The target is a thioesterase from Bacteroidota.

Target sequence: MSSLKQLFPATFQFTCQLLVRITDINYGGHVGNDRLLVFAHEARIQFLQHYGFTEMELDQTSLMLTKATLEIRKELFFGDQLTIAVHALHFTSKGFDLLYKIEKTEKEQSILAAIVLTTMLCYDYKNKKVALLPERVLQRLSV

Starting nanobody, numbered sequentially rather than by an antibody scheme: QVQLQESGGGLVQPGGSLRLSCAASGTTIEDTFMGWYRQAPGKERELVASINEDDGLYYAESVEGRFTISRDNVKNTLYLQMNSLKPEDTAMYYCRDFTNQSWGQGTQVTVSS

Predicted complex (target, then binder):
């Protein structure tokens, strides 16, 4: 199985910052693996907002998570400063993937801590059916 | 790795026709979401036409009825047939693979008297 790192673009189209908080820490003293999806979700919301969208309002449709893949490389601890880079890829008529590069900064070095890939489906919640990817979304997010 | 090579551009008179080709390698364009962009001097790239993995079509309003996107799965090539060309169609035209995130190098189309 190839690593998700093979999907890295030359330049990610969006980045944001997150601080690991005490509520992210499990009994073992480090960030729980499930919290990586929470960090990805926060970054996804900021990414969409940067391009003028939300998960519920993606140009007359909505966005649903259908699959997530995590590659965990380093433990994260309370007080770690995270940089999360987000990139859209694998566009289809019904959705796209989002790739999240999660790095922590130690002594002015970026250390790769995790990679997340989420498969996002365009969905019409009112009519309970899969929707087509709006052309405006394709044009704004496919860089 | 995917590589896209455009050809077929050139100088043409208003009202003329051109067919652009985009030869793909490193991927099979069958069932791939593909498109054509153009960029006129001093302007941002704009999507002109696309064909999705289910052969669904999109055309920008400025070219609808004049341009036709298609693909030949045997030749692994994407086409843009451009009819009734106008001076405002003058631009560098780029092939785009939305599935594999690839761009071609571009081919120049110039429509001039």
């Amino acid at each position: 199985m190839s690593s998700l790192k093979q999907l890295f673009p030359a330049t990610f189209q969006f980045t944001c910052q997150l601080l690991v908080r005490i509520t992210d820490i499990n009994y073992g003293g480090h960030v729980g693996n499930d919290r990586l999806l929470v960090f990805a979700h926060e970054a996804r919301i900021q990414f969409l907002q940067h391009y003028g969208f939300t998960e519920m309002e993606l140009d007359q449709t909505s966005l649903m998570l259908t699959k997530a893949t995590l590659e965990i490389r380093k433990e994260l601890f309370f007080g770690d400063q995270l940089t999360i880079a987000v990139h859209a890829l694998h566009f289809t008529s019904k959705g796209f993937d989002l790739l999240y590069k999660i790095e922590k900064t130690e002594k002015e070095q970026s250390i790769l801590a995790a990679i997340v890939l989420t498969t996002m489906l365009c969905y019409d919640y009112k009519n309970k059916k899969v929707a087509l990817l709006p052309e405006r979304v394709l044009q704004r997010l496919s860089v | 790795q995917v590589q896209l090579q455009e050809s077929g551009g050139g100088l043409v008179q208003p009202g003329g026709s051109l067919r652009l080709s985009c030869a793909a390698s490193g991927t099979t364009i069958e069932d791939t979401f593909m498109g054509w962009y153009r960029q006129a001097p001093g302007k941002e790239r704009e999507l002109v036409a696309s064909i999705n993995e289910d052969d669904g079509l999109y055309y920008a309003e400025s070219v609808e009825g004049r341009f036709t996107i298609s693909r030949d799965n045997v030749k692994n090539t994407l086409y843009l047939q451009m009819n009734s060309l106008k001076p405002e169609d003058t631009a560098m035209y780029y092939c785009r693979d939305f599935t594999n995130q690839s761009w071609g190098q571009g081919t120049q189309v110039t429509v001039s008297s």

Every structure here, and every gain, loss or tie, is a computed estimate rather than a measurement.

## Design 1: position 99

The first change, T to H at position 99 in the nanobody's CDR3, is favored by the calculation. The threonine only grazes target H90 and F91, whereas the histidine lies against H90 and forms a main-chain hydrogen bond with it. The ring probably helps seat CDR3 along this target loop. This design becomes the reference.

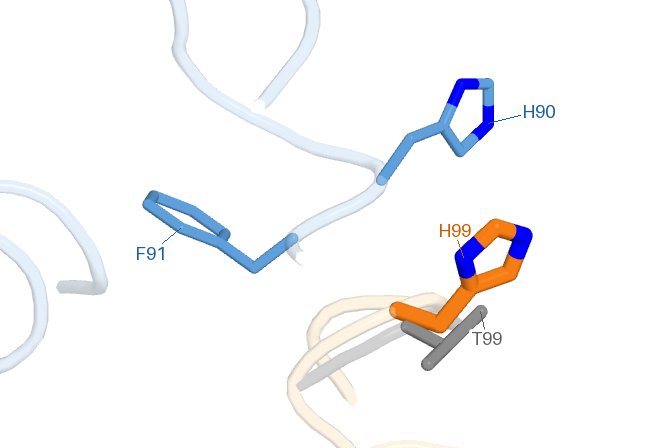
T to H at position 99 beside target H90 and F91, with the old side chain in gray, the new one in orange and target residues in blue. Dashes in these pictures mark polar contacts in a single prediction; the discussion ignores those that don't recur across predictions.

## Design 2: position 101

Q to R at position 101, also in CDR3, is predicted to destabilize the complex. Both residues contact target L89 and F91 and hydrogen-bond to the A88 backbone. Arginine adds bonds to target Q13, H87 and the V143 backbone, but gives up glutamine's bond to S142. Binder R96 and F98 lose their contacts with that serine too, which may outweigh the new bonds. Glutamine stays.

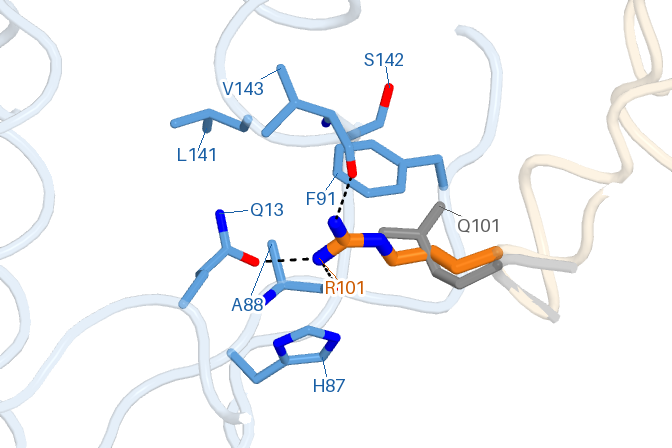
Q to R at position 101, with target Q13, H87, A88, F91, S142 and V143.

## Design 3: position 99

With H to L at position 99, the nanobody is less likely to bind, by the model. Leucine still rests against target H90, but the main-chain hydrogen bond is gone. Hydrophobic contact alone seems a poor substitute for what histidine offers, so the reference keeps H99.

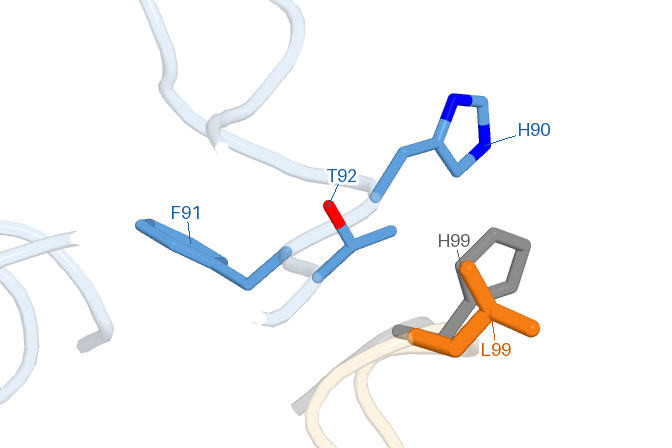
H to L at position 99, with target H90, F91 and T92.

## Design 4: position 96

R to W at position 96 in CDR3 is disfavored by the calculation. Arginine hydrogen-bonds to target S142 and the backbone of V143, at the very end of the chain. Tryptophan only brushes these residues, presumably because a rigid ring cannot place a donor where the flexible arginine does. R96 is retained.

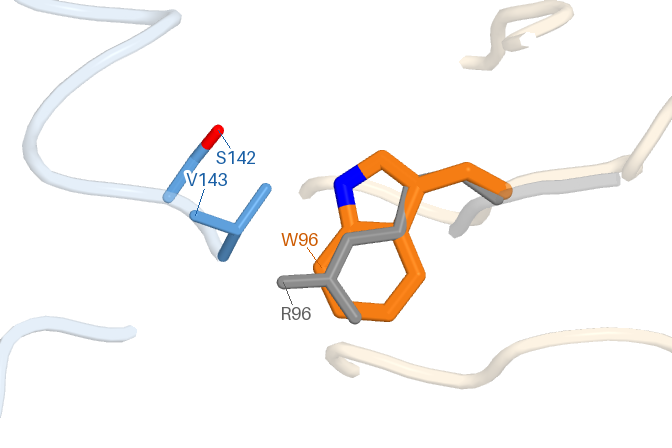
R to W at position 96, with target S142 and V143.

## Design 5: position 33

F to K at position 33 in CDR1 is expected to give a much weaker binder. Phenylalanine covers a largely nonpolar patch formed by target F91, T92 and L138. The lysine variant cannot be placed reliably on the target, so its contacts are unknown, but replacing a ring with a charge on such a surface is likely to be costly. The change is dropped.

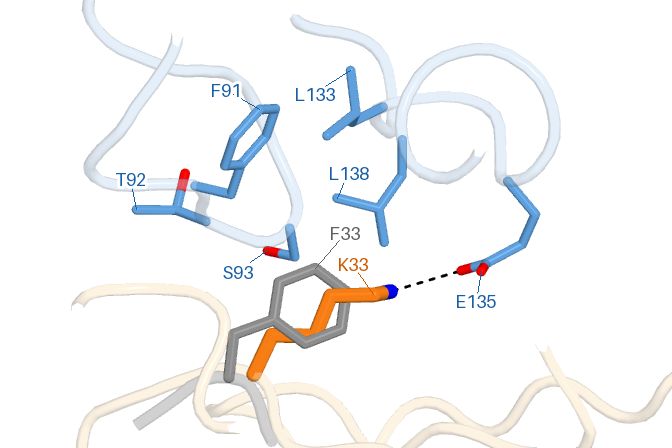
F to K at position 33, with target F91, T92, S93, L133, E135 and L138.

## Design 6: position 52

The calculation disfavors N to Q at position 52 in CDR2. Either amide sits against target S93, and the contact that disappears is elsewhere, between binder F98 and target S142. The extra methylene may shift the way the nanobody sits, though the local contacts do not show why. The reference keeps N52.

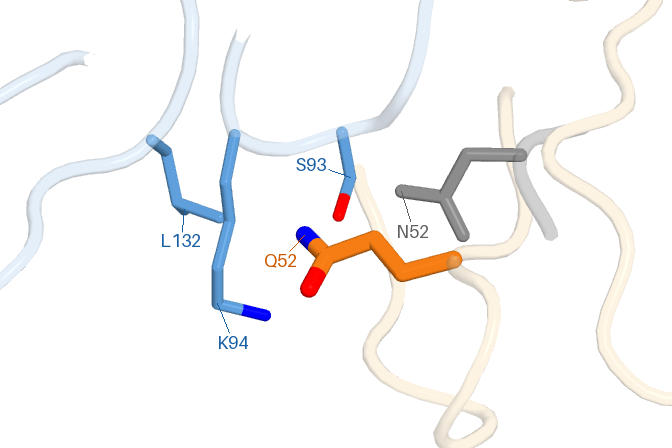
N to Q at position 52, with target S93, K94 and L132.

## Design 7: position 96

R to Y at position 96 is predicted to destabilize the complex greatly. Arginine's hydrogen bonds to target S142 and the V143 backbone give way to a bond to the S142 backbone. Together with the tryptophan result, this suggests that the target's C-terminus suits a flexible, positively charged donor better than an aromatic ring. The contacts do not explain why tyrosine costs so much. R96 stays.

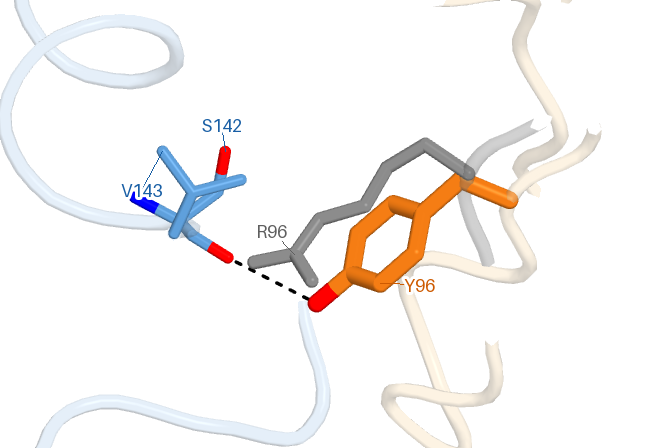
R to Y at position 96, with target S142 and V143.

## Design 8: position 33

F to Y at position 33 makes the nanobody more likely to bind, by the model. The ring remains against target T92 and L138 while exchanging contact with F91 for S93. Elsewhere, binder D54 gains a hydrogen bond to target S93, and binder F98 forms a main-chain bond with target F91. Tyrosine appears to preserve the aromatic surface that lysine lacks while settling the neighboring loops more closely. This is the new reference, carrying Y33 and H99.

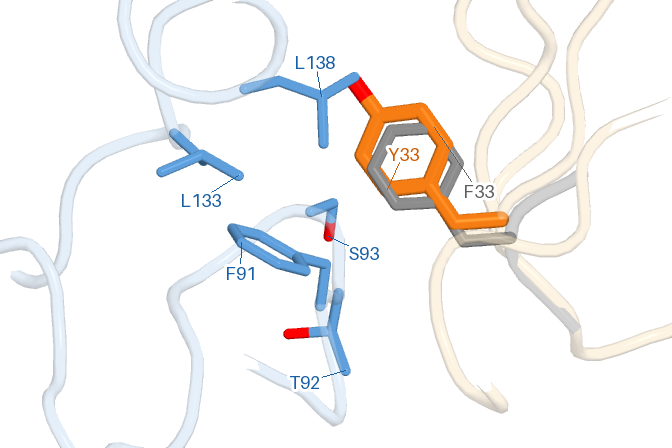
F to Y at position 33, with target F91, T92, S93, L133 and L138.

## Design 9: position 98

A weaker binder is expected from F to A at position 98 in CDR3. Phenylalanine leans on target L138 and S142 and pairs its backbone with F91, whereas alanine simply touches F91. Nearby, binder H99 and Q101 gain hydrogen bonds to the target's F91 backbone and H87, respectively. However, Q101 loses target F91 and S142, and binder Y58 loses a bond to target Q139. The rearrangement apparently cannot make up for the missing ring, and F98 is kept.

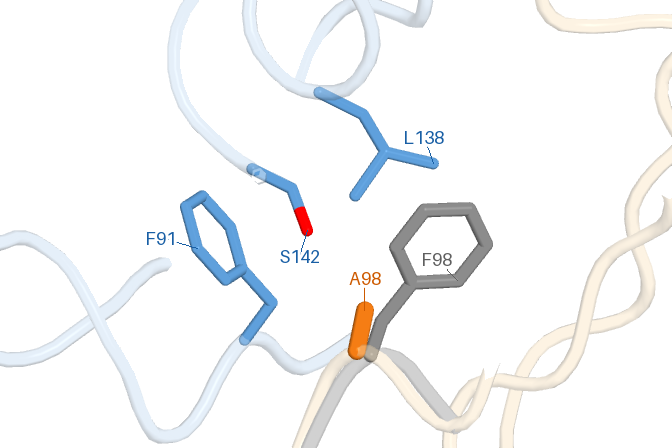
F to A at position 98, with target F91, L138 and S142.

## Design 10: position 99

H to S at position 99 is essentially neutral in the calculation. Serine gives up both the packing and the main-chain bond with target H90 and instead hydrogen-bonds to the backbone of target F91. Binder Q101 also loses its contacts with target F91 and S142. The new bond may compensate in part, although the contacts alone would not suggest a tie. The reference retains H99.

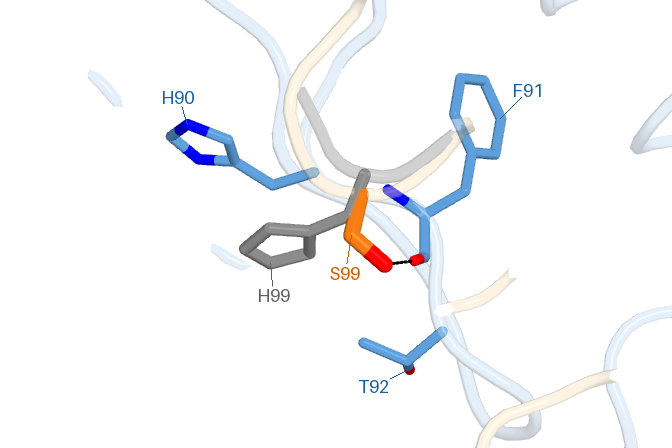
H to S at position 99, with target H90, F91 and T92.

## Design 11: position 53

With E to H at position 53 in CDR2, the model makes binding far less likely. Glutamate fits against target T92 and S93 and hydrogen-bonds to both the side chain and the backbone of S93. A carboxylate is well suited to accepting bonds from a hydroxyl and a backbone amide together, an arrangement that histidine probably cannot copy. The variant has no dependable modelled placement in which to check this. E53 remains.

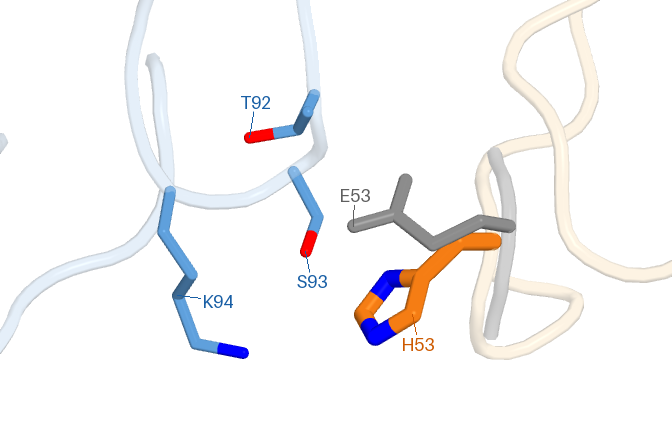
E to H at position 53, with the variant laid onto the earlier design's pose beside target T92, S93 and K94.

## Design 12: position 99

H to Y at position 99 is predicted to stabilize the complex. Tyrosine keeps the main-chain bond and the packing with target H90, and also reaches T92. The likely benefit is that a larger ring covers more of the loop without disturbing the backbone pairing. The reference now carries Y33 and Y99.

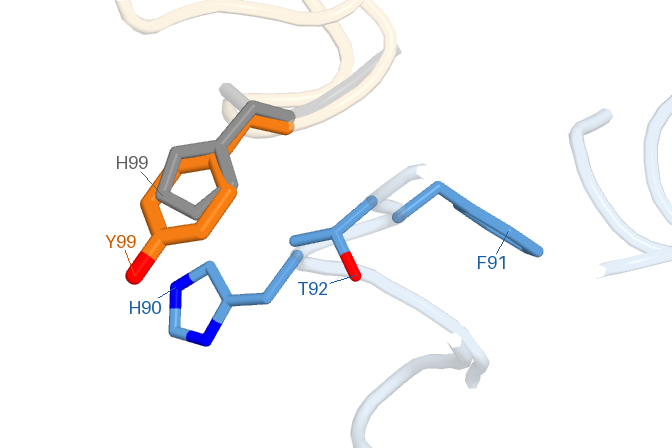
H to Y at position 99, with target H90, F91 and T92.

## Design 13: position 58

Y to K at position 58 in CDR2 is strongly disfavored by the calculation. Tyrosine lies against E135 on a target helix, while lysine makes only glancing contact with target E135 and Q139 and forms no salt bridge. Binder D54 loses its bond to target S93, and binder Y33 loses a contact with target F91 that is present in the current reference. The ring at 58 may therefore help brace the wider interface, and it is kept.

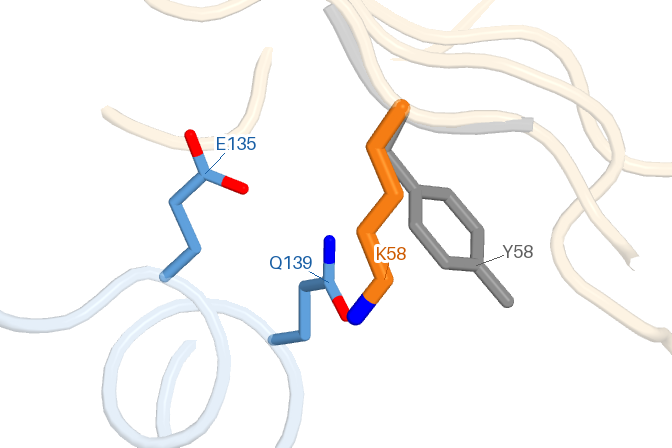
Y to K at position 58, with the old binder laid onto the new pose beside target E135 and Q139.

## Design 14: position 58

Y to R at position 58 is expected to make a weaker binder. Arginine maintains the contact with target E135, but the bond from binder D54 to target S93 is lost again. Its flat guanidinium group may imitate the ring better than lysine can, which would fit the smaller penalty. Neither positive residue improves on tyrosine despite the nearby acid, so Y58 stays.

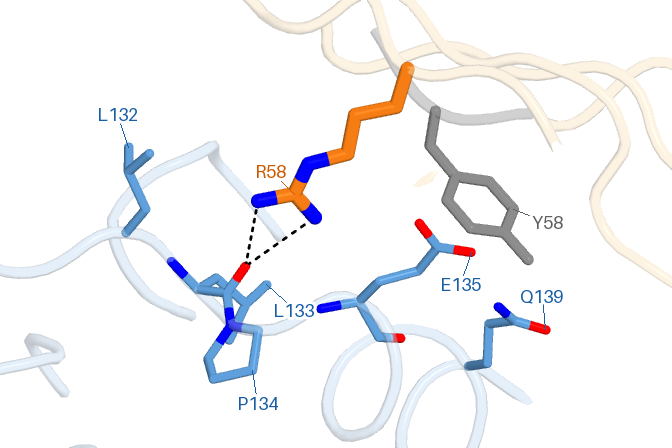
Y to R at position 58, with target L132, L133, P134, E135 and Q139.

## Design 15: position 50

By the model, S to V at position 50 in CDR2 leaves the nanobody much less likely to bind. Serine is at the fringe of target E135, and valine is only just in reach of target L138. Such marginal contacts do not explain the large effect, though a branched side chain might crowd neighboring binder residues. The reference keeps S50.

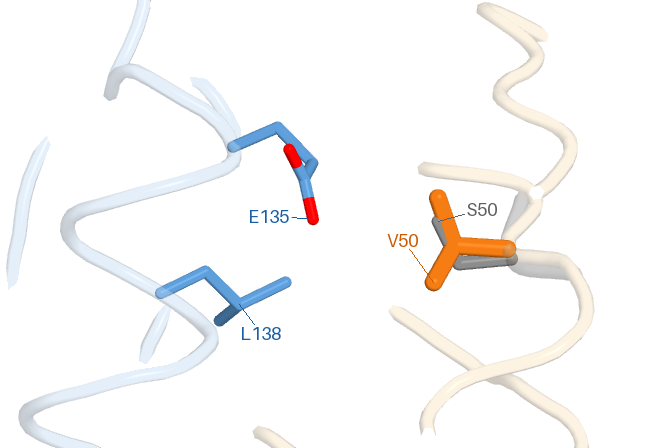
S to V at position 50, with target E135 and L138.

## Design 16: position 99

Y to N at position 99 is predicted to destabilize the complex severely. Asparagine retains the main-chain bond with target H90 and adds a bond to the F91 backbone, but loses the ring's packing against H90 and T92. Binder F98 gains contact with target F91, while binder Y33 loses target S93. Lost packing probably contributes, yet serine's earlier tie with histidine suggests that size is not the whole explanation. Y99 is retained.

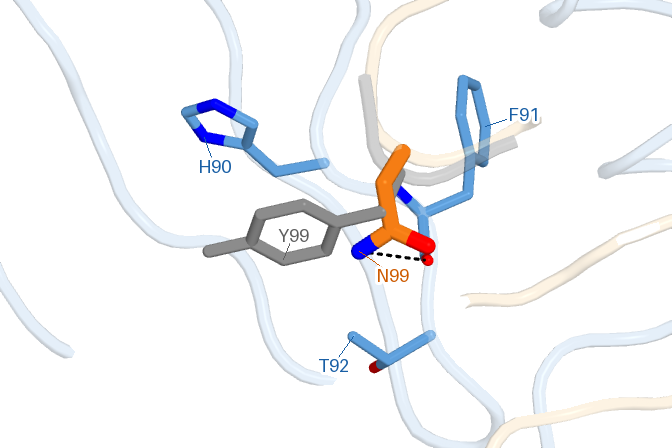
Y to N at position 99, with target H90, F91 and T92.

## The resulting nanobody

The best design is design 12, which combines F to Y at position 33 with T to Y at position 99, reached by way of histidine. It is expected to be a much stronger binder than the starting nanobody, and its interface is predicted with confidence.

Final sequence: QVQLQESGGGLVQPGGSLRLSCAASGTTIEDTYMGWYRQAPGKERELVASINEDDGLYYAESVEGRFTISRDNVKNTLYLQMNSLKPEDTAMYYCRDFYNQSWGQGTQVTVSS

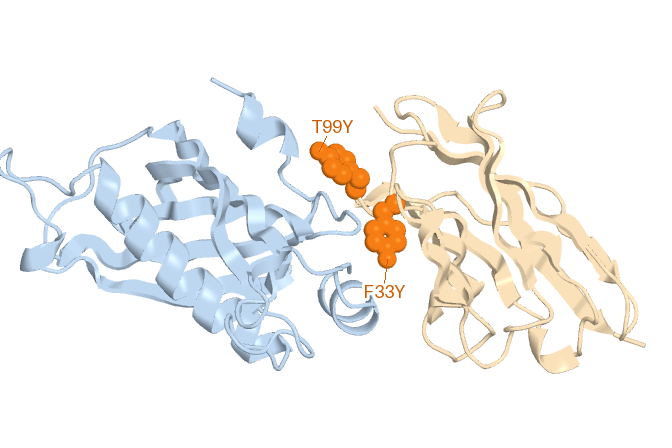
The whole final complex, with the target in pale blue, the binder in pale orange and the side chains that differ from the start as orange spheres.

## What this target wants from a binder

The predictions favor aromatic side chains against the target's H90 to K94 loop and its nearby helix. Binder Y33 covers target F91, T92, S93 and L138, and binder Y58 rests on target E135. In CDR3, F98 and Y99 pair their backbones with target F91 and H90, with the first ring against L138 and S142 and the second against H90 and T92. Tyrosine does best of the residues tried at both 33 and 99.

Around these rings, the predictions favor polar groups of the appropriate reach. Binder E53 and D54 supply carboxylates to target S93, with D54 also forming a salt bridge to target K94. Binder R96 donates hydrogen bonds to the target's C-terminus, and the amide of binder Q101 links the target's A88 backbone and S142. Compact N52 and S50 are preferred to the larger replacements tried.

The calculation argues against lysine at 33, positive charge at 58, histidine at 53, aromatics at 96 and removal of the ring at 98. It also disfavors leucine or asparagine at 99 and arginine at 101. The latter two add hydrogen bonds yet are predicted to weaken binding, so a new bond has to be weighed against the contacts it displaces.